# Side-chain swaps in a minibinder against L-ectoine synthase

Target, L-ectoine synthase: MIVRSHKDAEKSAVEDDKWISRRYTLRKDGMGHSVHETYIKPGQELHMWYKNHTETVLCIDGEGQIEDLTEGGKWDLKPGVLYALDKHQQHILSSEKGMTVICTFSPALVGPETHDEQGSYPLLDDDGSVLKR

Starting binder, 83 residues: SERAERLLNQLENTAELAGKAYSKGANEEGKRQTEQQLRKTLRLVYKEAKNDPELALRAYQIAARHGPRAEEIALEVAREVLQ

This is the structural model for those sequences.
């Protein structure tokens, strides 16, 4: 059994210019997916395209917007609203006042990944090799 | 500070992965990606440490524990950010 508090997740926190992510489960935990608590900083707009992972996102605090650039559409996010990138959609996630989300990534992240120049995460092995895309 | 400690934990994790990629002979893209992640983290830490030489020293020591490539990157970023 794995049990981790917010304090435990601070040890795996990854800060970027636009967000802070606390990664509660990671590849080494053997769950097949990773679970992250991510705070989107106020005034931020994230252009992302997760080519190597599927992501599910649940808003738990604050508010924001999600725009699907691949299939079209834009939705307001507030606590209790979930979106899932089931087709690796290129998208824009934004929040004027900041928001907190719970996200899952499948396959799991190794831990320290930040977005590359295309707004994706590399698919990493435990030794730092990039696995086939 | 709490942010500083969080950033040092992030540094430990990114330095560990970059050190493994270098020492275990990861593929070239893996070395590039892990080194870029390490550099990004070091910039955040050294920026926080501009008036905190103790924090800057701790950051260097963390990177150096993870091998010669991680140490080299820490020195390069220190020169870039701290002069």
């Amino acid at each position: 059994m794995i049990v981790r508090s917010h304090k435990d997740a601070e040890k795996s926190a990854v800060e970027d210019d636009k967000w802070i992510s606390r990664r509660y489960t990671l590849r080494k935990d053997g769950m097949g997916h990773s679970v992250h608590e991510t705070y989107i900083k106020p005034g931020q707009e994230l252009h992302m395209w997760y080519k190597n992972h599927t992501e599910t996102v649940l808003c738990i605090d604050g508010e924001g917007q999600i725009e699907d650039l691949t299939e079209g559409g834009k939705w307001d996010l507030k606590p209790g609203v979930l979106y899932a990138l089931d087709k690796h959609q290129q998208h824009i996630l934004s929040s004027e006042k900041g928001m907190t989300v719970i996200c899952t990534f499948s396959p799991a992240l190794v831990g320290p990944e930040t977005h590359d120049e295309q707004g994706s995460y590399p698919l990493l092995d435990d030794d730092g090799s990039v696995l086939k895309r | 500070s709490e942010r500083a400690e969080r950033l040092l934990n992030q540094l430990e994790n990114t330095a560990e992965l970059a050190g493994k990629a270098y020492s275990k002979g990861a593929n070239e893209e893996g070395k590039r990606q892990t080194e870029q992640q390490l550099r990004k983290t070091l910039r955040l830490v050294y920026k926080e440490a501009k008036n905190d030489p103790e924090l800057a020293l701790r950051a260097y020591q963390i990177a150096a524990r993870h091998g010669p490539r991680a140490e080299e990157i820490a020195l390069e970023v220190a020169r870039e950010v701290l002069q």

The site comprised target residues K11 to D16 and a long loop region running from about P112 to V130. Binder helix 1 ran from target E15 to D127 and G128. The following binder loop met target S129 and V130, and helix 2 led back past target T114 to D16.

All structures and outcomes here were computed by a model and have not been verified by measurement. Each candidate was built from, and compared with, the best design so far, called the parent.

## K20A+E29R

K20A+E29R rendered the binder less potent in the prediction. In helix 1, K20 had rested against target D127, which alanine hardly reached. In helix 2, E29 had lain against target V130, whereas arginine sat beside the like-charged target R133. Lost packing or repulsion could each have been responsible, and neither swap was kept.

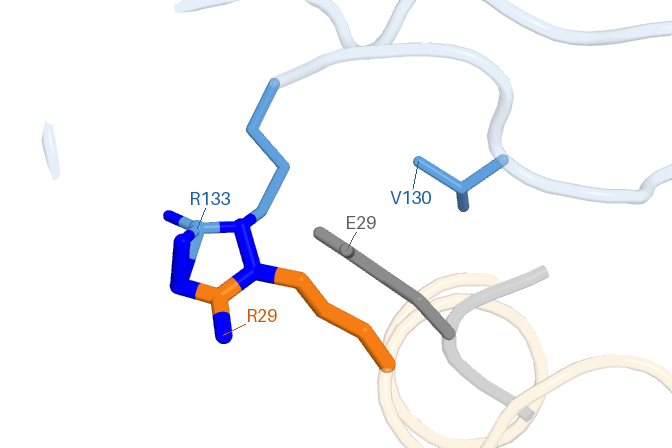
Binder E29R near target V130 and R133, with the old side chain gray, the new one orange and target residues blue. These views use one predicted model apiece and draw its polar contacts as dashes; the text goes by what most predictions agree on, which may be fewer bonds.

## K40Q

With K40Q, binding was predicted to be better. K40, in helix 2, had formed a salt bridge with target D16 and touched T114. Glutamine gave up the bridge and hydrogen-bonded to T114, suggesting that a well-placed neutral amide was worth more here than the charge pair. This candidate became the parent.

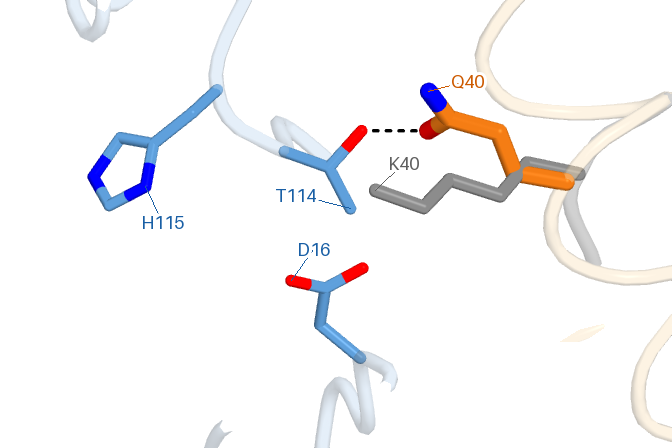
Binder K40Q with target D16, T114 and H115.

## A26I

For modelled binding, A26I was very harmful. A26, in the binder loop, had touched target S129, and isoleucine reached G128 as well. However, neighbouring binder N27 lost its hydrogen bond and packing with S129, and binder N13 lost its bond to the target K11 backbone. The branched side chain probably disturbed a close fit, and it was discarded.

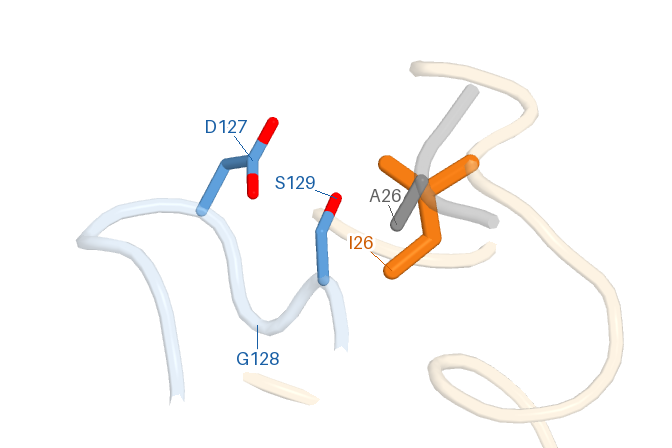
Binder A26I with target D127, G128 and S129.

## Q36R+V45T

With Q36R+V45T swapped in, the design ended up a stronger predicted binder. Both positions lay in helix 2, and neither had held a lasting contact with the target. R36 hydrogen-bonded to target T114 and to the backbone at T114 and H115, and lay against D116. T45 remained out of contact. Binder R32 also gained a salt bridge with target E117, and binder L44 reached target D16. The contacts pointed to arginine, although this candidate alone could not separate the swaps. Both were carried forward.

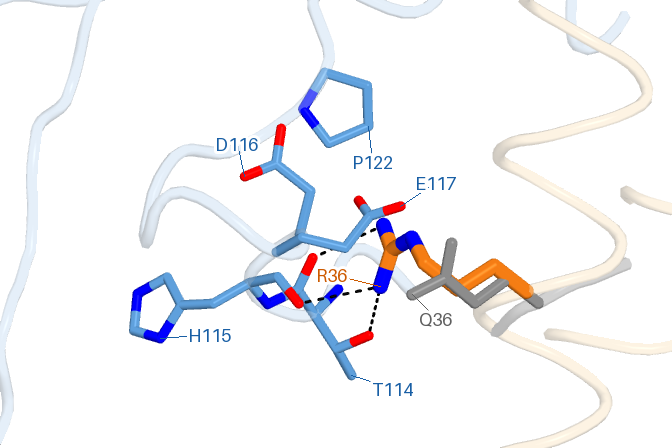
Binder Q36R with target T114, H115, D116, E117 and P122.

## G30S

Relative to the parent, G30S sharply lowered predicted affinity. G30, in helix 2, had only grazed target G128 to V130. Serine pressed against S129 and hydrogen-bonded to the V130 backbone, but binder L17 and A21 lost contact with target G128, and binder N13 lost its bond to target K11. Even this small side chain seemed to push helix 1 out of place, so glycine stayed.

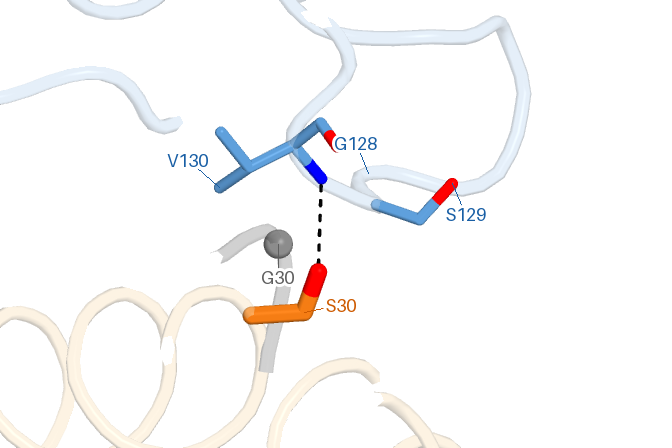
Binder G30S with target G128, S129 and V130.

## L7Y+Q10L

In the L7Y+Q10L variant, predicted recognition of the target was much poorer. In helix 1, L7 had leaned on target E15, while Q10 had touched V14 and hydrogen-bonded to the E15 backbone. The variant could not be placed reliably, so its contacts were unknown. A leucine side chain cannot make that bond and tyrosine may have been too bulky, but neither cause was isolated. The pair was dropped.

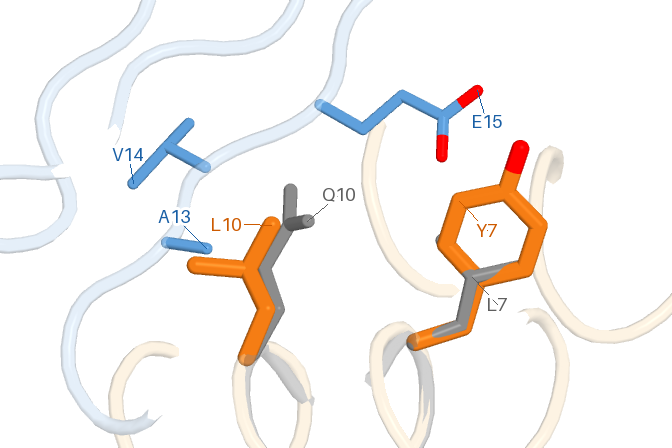
Binder L7Y+Q10L laid onto the parent's pose, with target A13, V14 and E15.

## R36V

R36V rendered the binder far less potent in the model. Valine, short and nonpolar, kept none of arginine's contacts with target T114, H115 and D116. The salt bridge from binder R32 to target E117 and the contact of binder Q37 with target E113 also disappeared. Position 36 appeared to need both reach and hydrogen-bond donors, and arginine was retained.

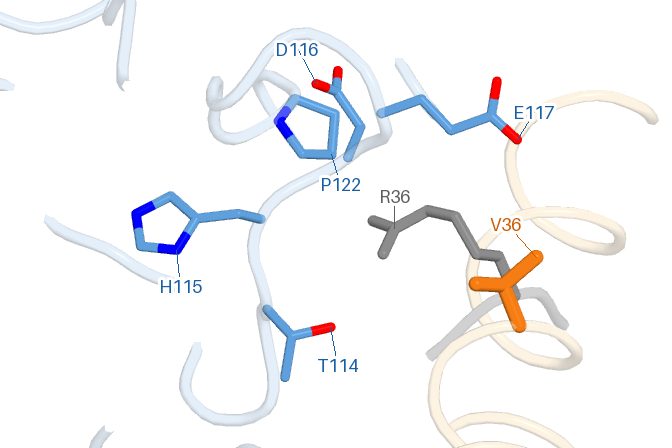
Binder R36V with target T114, H115, D116, E117 and P122.

## A21D

With A21D, binding was expected to be far poorer. A21, in helix 1, had sat against target G128, close to the D127 backbone. No dependable pose emerged for the variant. A plausible reading was that aspartate brought both bulk and negative charge to a tight spot beside the target's acidic D125 to D127. The parent was unchanged.

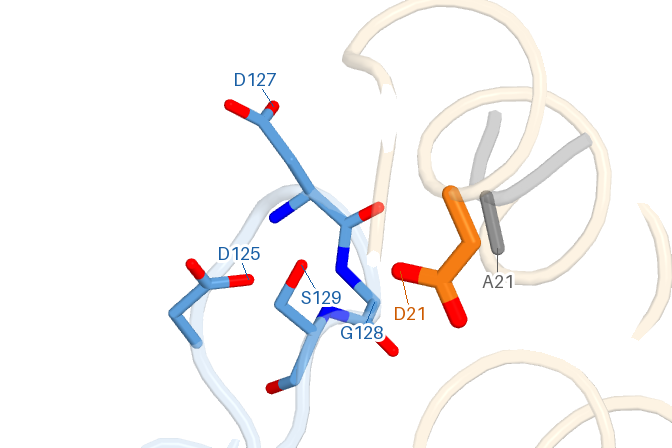
Binder A21D laid onto the parent's pose, with target D125, D127, G128 and S129.

## L44M+L57K

For predicted binding, L44M+L57K was harmful. Methionine preserved the contacts of L44 with target E15 and D16, and position 57, in helix 3, stayed clear of the target before and after. Elsewhere, binder L7, A21 and R32 lost their contacts with target E15, G128 and E117, respectively. The swapped residues' own contacts did not explain the result, and neither swap was adopted.

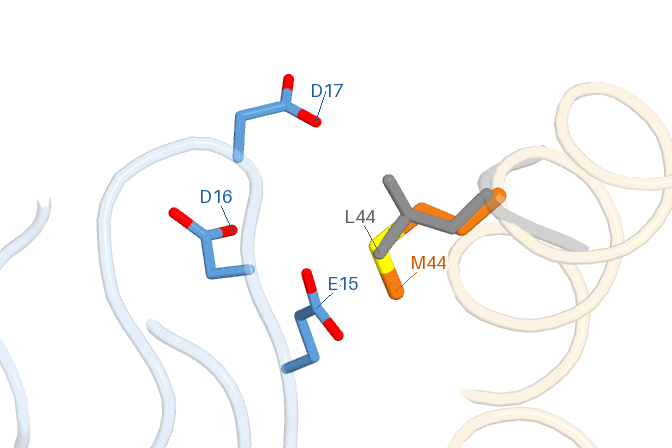
Binder L44M with target E15, D16 and D17.

## L7P

With L7P swapped in, the design became a weaker binder in the model. Proline did not maintain leucine's contact with target E15. Binder R3 also lost its salt bridge to that residue, although binder R6 gained packing against it. Proline lacks a backbone NH and may also have distorted the start of helix 1. Leucine was kept.

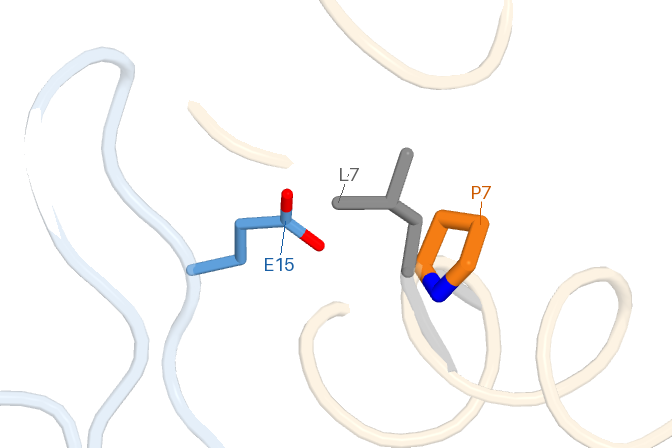
Binder L7P with target E15.

## L44W

Against the parent, L44W greatly lowered computed affinity. Leucine had fitted against target E15 and D16, whereas tryptophan only brushed E15 to D17. Binder L7 lost its contact with E15 too, and binder A21 and R32 lost theirs with the target loop. The large, rigid ring apparently could not settle where leucine had, and it was rejected.

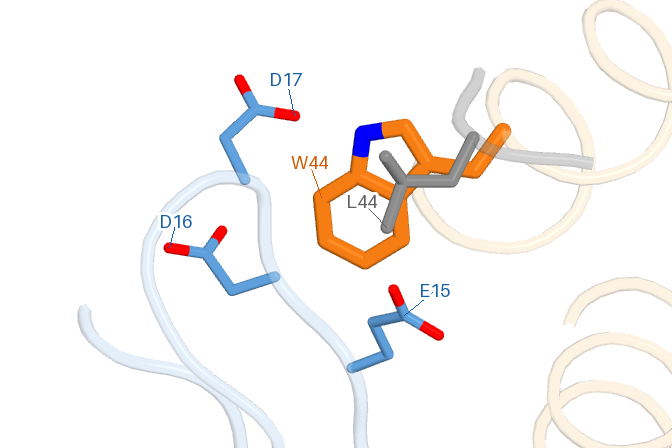
Binder L44W with target E15, D16 and D17.

## L7I

In the L7I variant, modelled recognition was much poorer. Isoleucine made only marginal contact with target E15, while binder L44 lost target D16 and binder R32 lost target E117. Since the isomers are equally large, leucine's shape seemed to matter more than hydrophobicity alone. The contacts did not explain why the penalty was heavier than with proline. The parent stood.

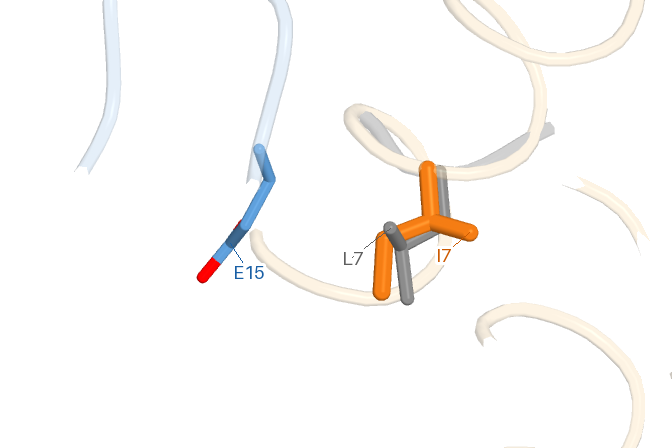
Binder L7I with target E15.

## R6K+L44A

R6K+L44A rendered the binder much less potent by prediction. R6, in helix 1, had lain against target A13 and I20 and formed a salt bridge with E15. Lysine retained only the unfavourable proximity to target R22. Alanine at 44 fell short of target E15 and D16, and binder L7 also lost E15. Both swaps removed contacts around the same target residue, so the loss could not be assigned to either. Both were discarded.

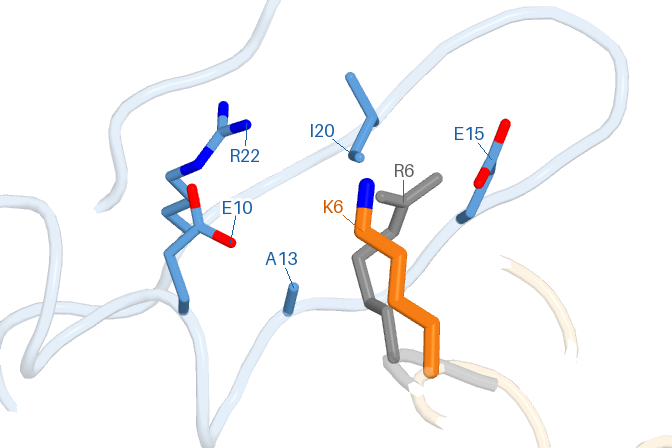
Binder R6K with target E10, A13, E15, I20 and R22.

## L17M+E29N

With L17M+E29N, binding was likely to be far poorer. L17, in helix 1, had touched target P112 and G128, and methionine exchanged G128 for L124. Asparagine at 29 gave up target V130 and scarcely reached R133. Binder A21 and N27 lost their contacts with target G128 and S129, respectively. The hold on this end of the target loop appeared to loosen through one or both swaps, and neither was kept.

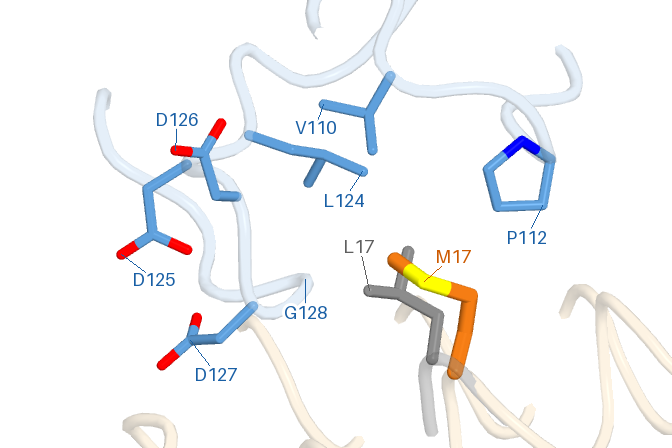
Binder L17M with target V110, P112, L124 and D125 to G128.

## R36Q

For computed binding, R36Q was harmful. Glutamine only skimmed target H115 to E117 and made none of arginine's hydrogen bonds. Because T45 was still present, this reversion isolated the benefit of R36. Glutamine cost less than valine had, consistent with a preference for length and polarity. Arginine remained.

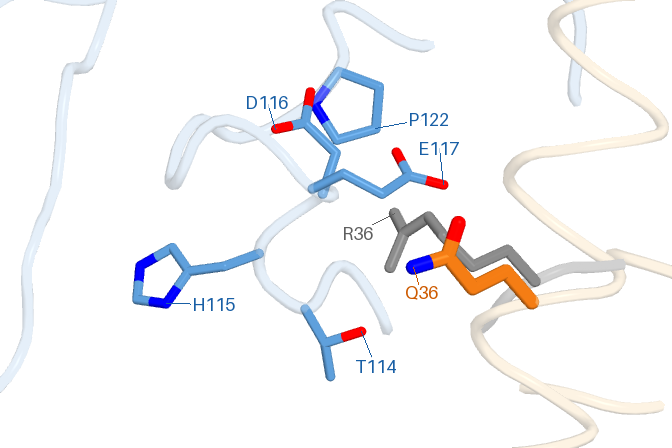
Binder R36Q with target T114, H115, D116, E117 and P122.

## Q37M

With Q37M swapped in, the design ended up a stronger predicted binder. In the parent, Q37 of helix 2 had touched only target E113. Methionine kept that contact and extended to target P112 and L124, while binder L17 gained target V110. A flexible, nonpolar side chain probably suited this hydrophobic patch better than an amide did. The gain came despite loss of the salt bridge between binder R32 and target E117, and the swap was kept.

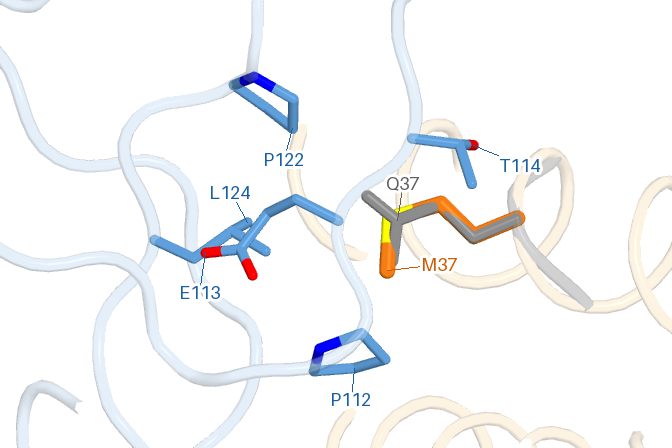
Binder Q37M with target P112, E113, T114, P122 and L124.

## The final design

The best design carried Q36R+Q37M+K40Q+V45T. It was predicted to bind far better than the start, with a confidently modelled interface.

Final binder: SERAERLLNQLENTAELAGKAYSKGANEEGKRQTERMLRQTLRLTYKEAKNDPELALRAYQIAARHGPRAEEIALEVAREVLQ

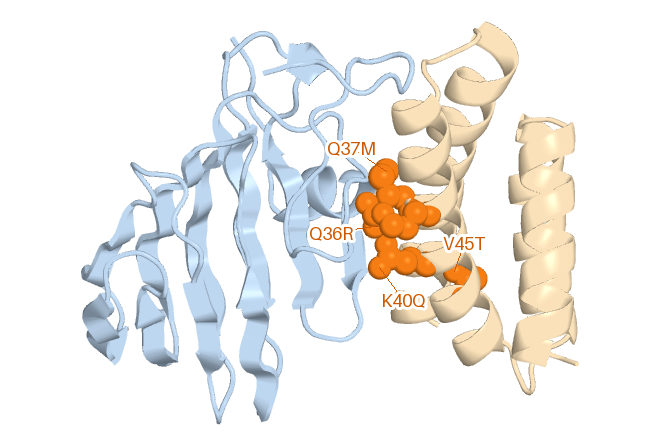
The final complex, with the target pale blue, the binder pale orange and side chains that differ from the start as orange spheres.

## What the predictions favor

Along the target's P112 to D116 segment, the predictions favored a long hydrogen-bond donor, arginine, at binder position 36 and a neutral amide, glutamine, at 40. Between them, methionine at 37 joined binder L17 on the nonpolar patch around target P112. No benefit was established for binder T45, and the salt bridge from binder R32 appeared dispensable.

Around target E15, they favored leucine at binder positions 7 and 44, where isoleucine or proline at 7 and tryptophan at 44 each lowered predicted affinity. Binder R6 and Q10 supplied polar contacts here and looked worth preserving, although each was changed only in a pair.

Against target D127 to V130, they favored small residues: A21, A26 and G30 of the binder, with N27 hydrogen-bonding to the target loop. Added bulk at those small positions, and probably negative charge at 21, were best avoided, since even new local contacts came at the expense of the surrounding fit.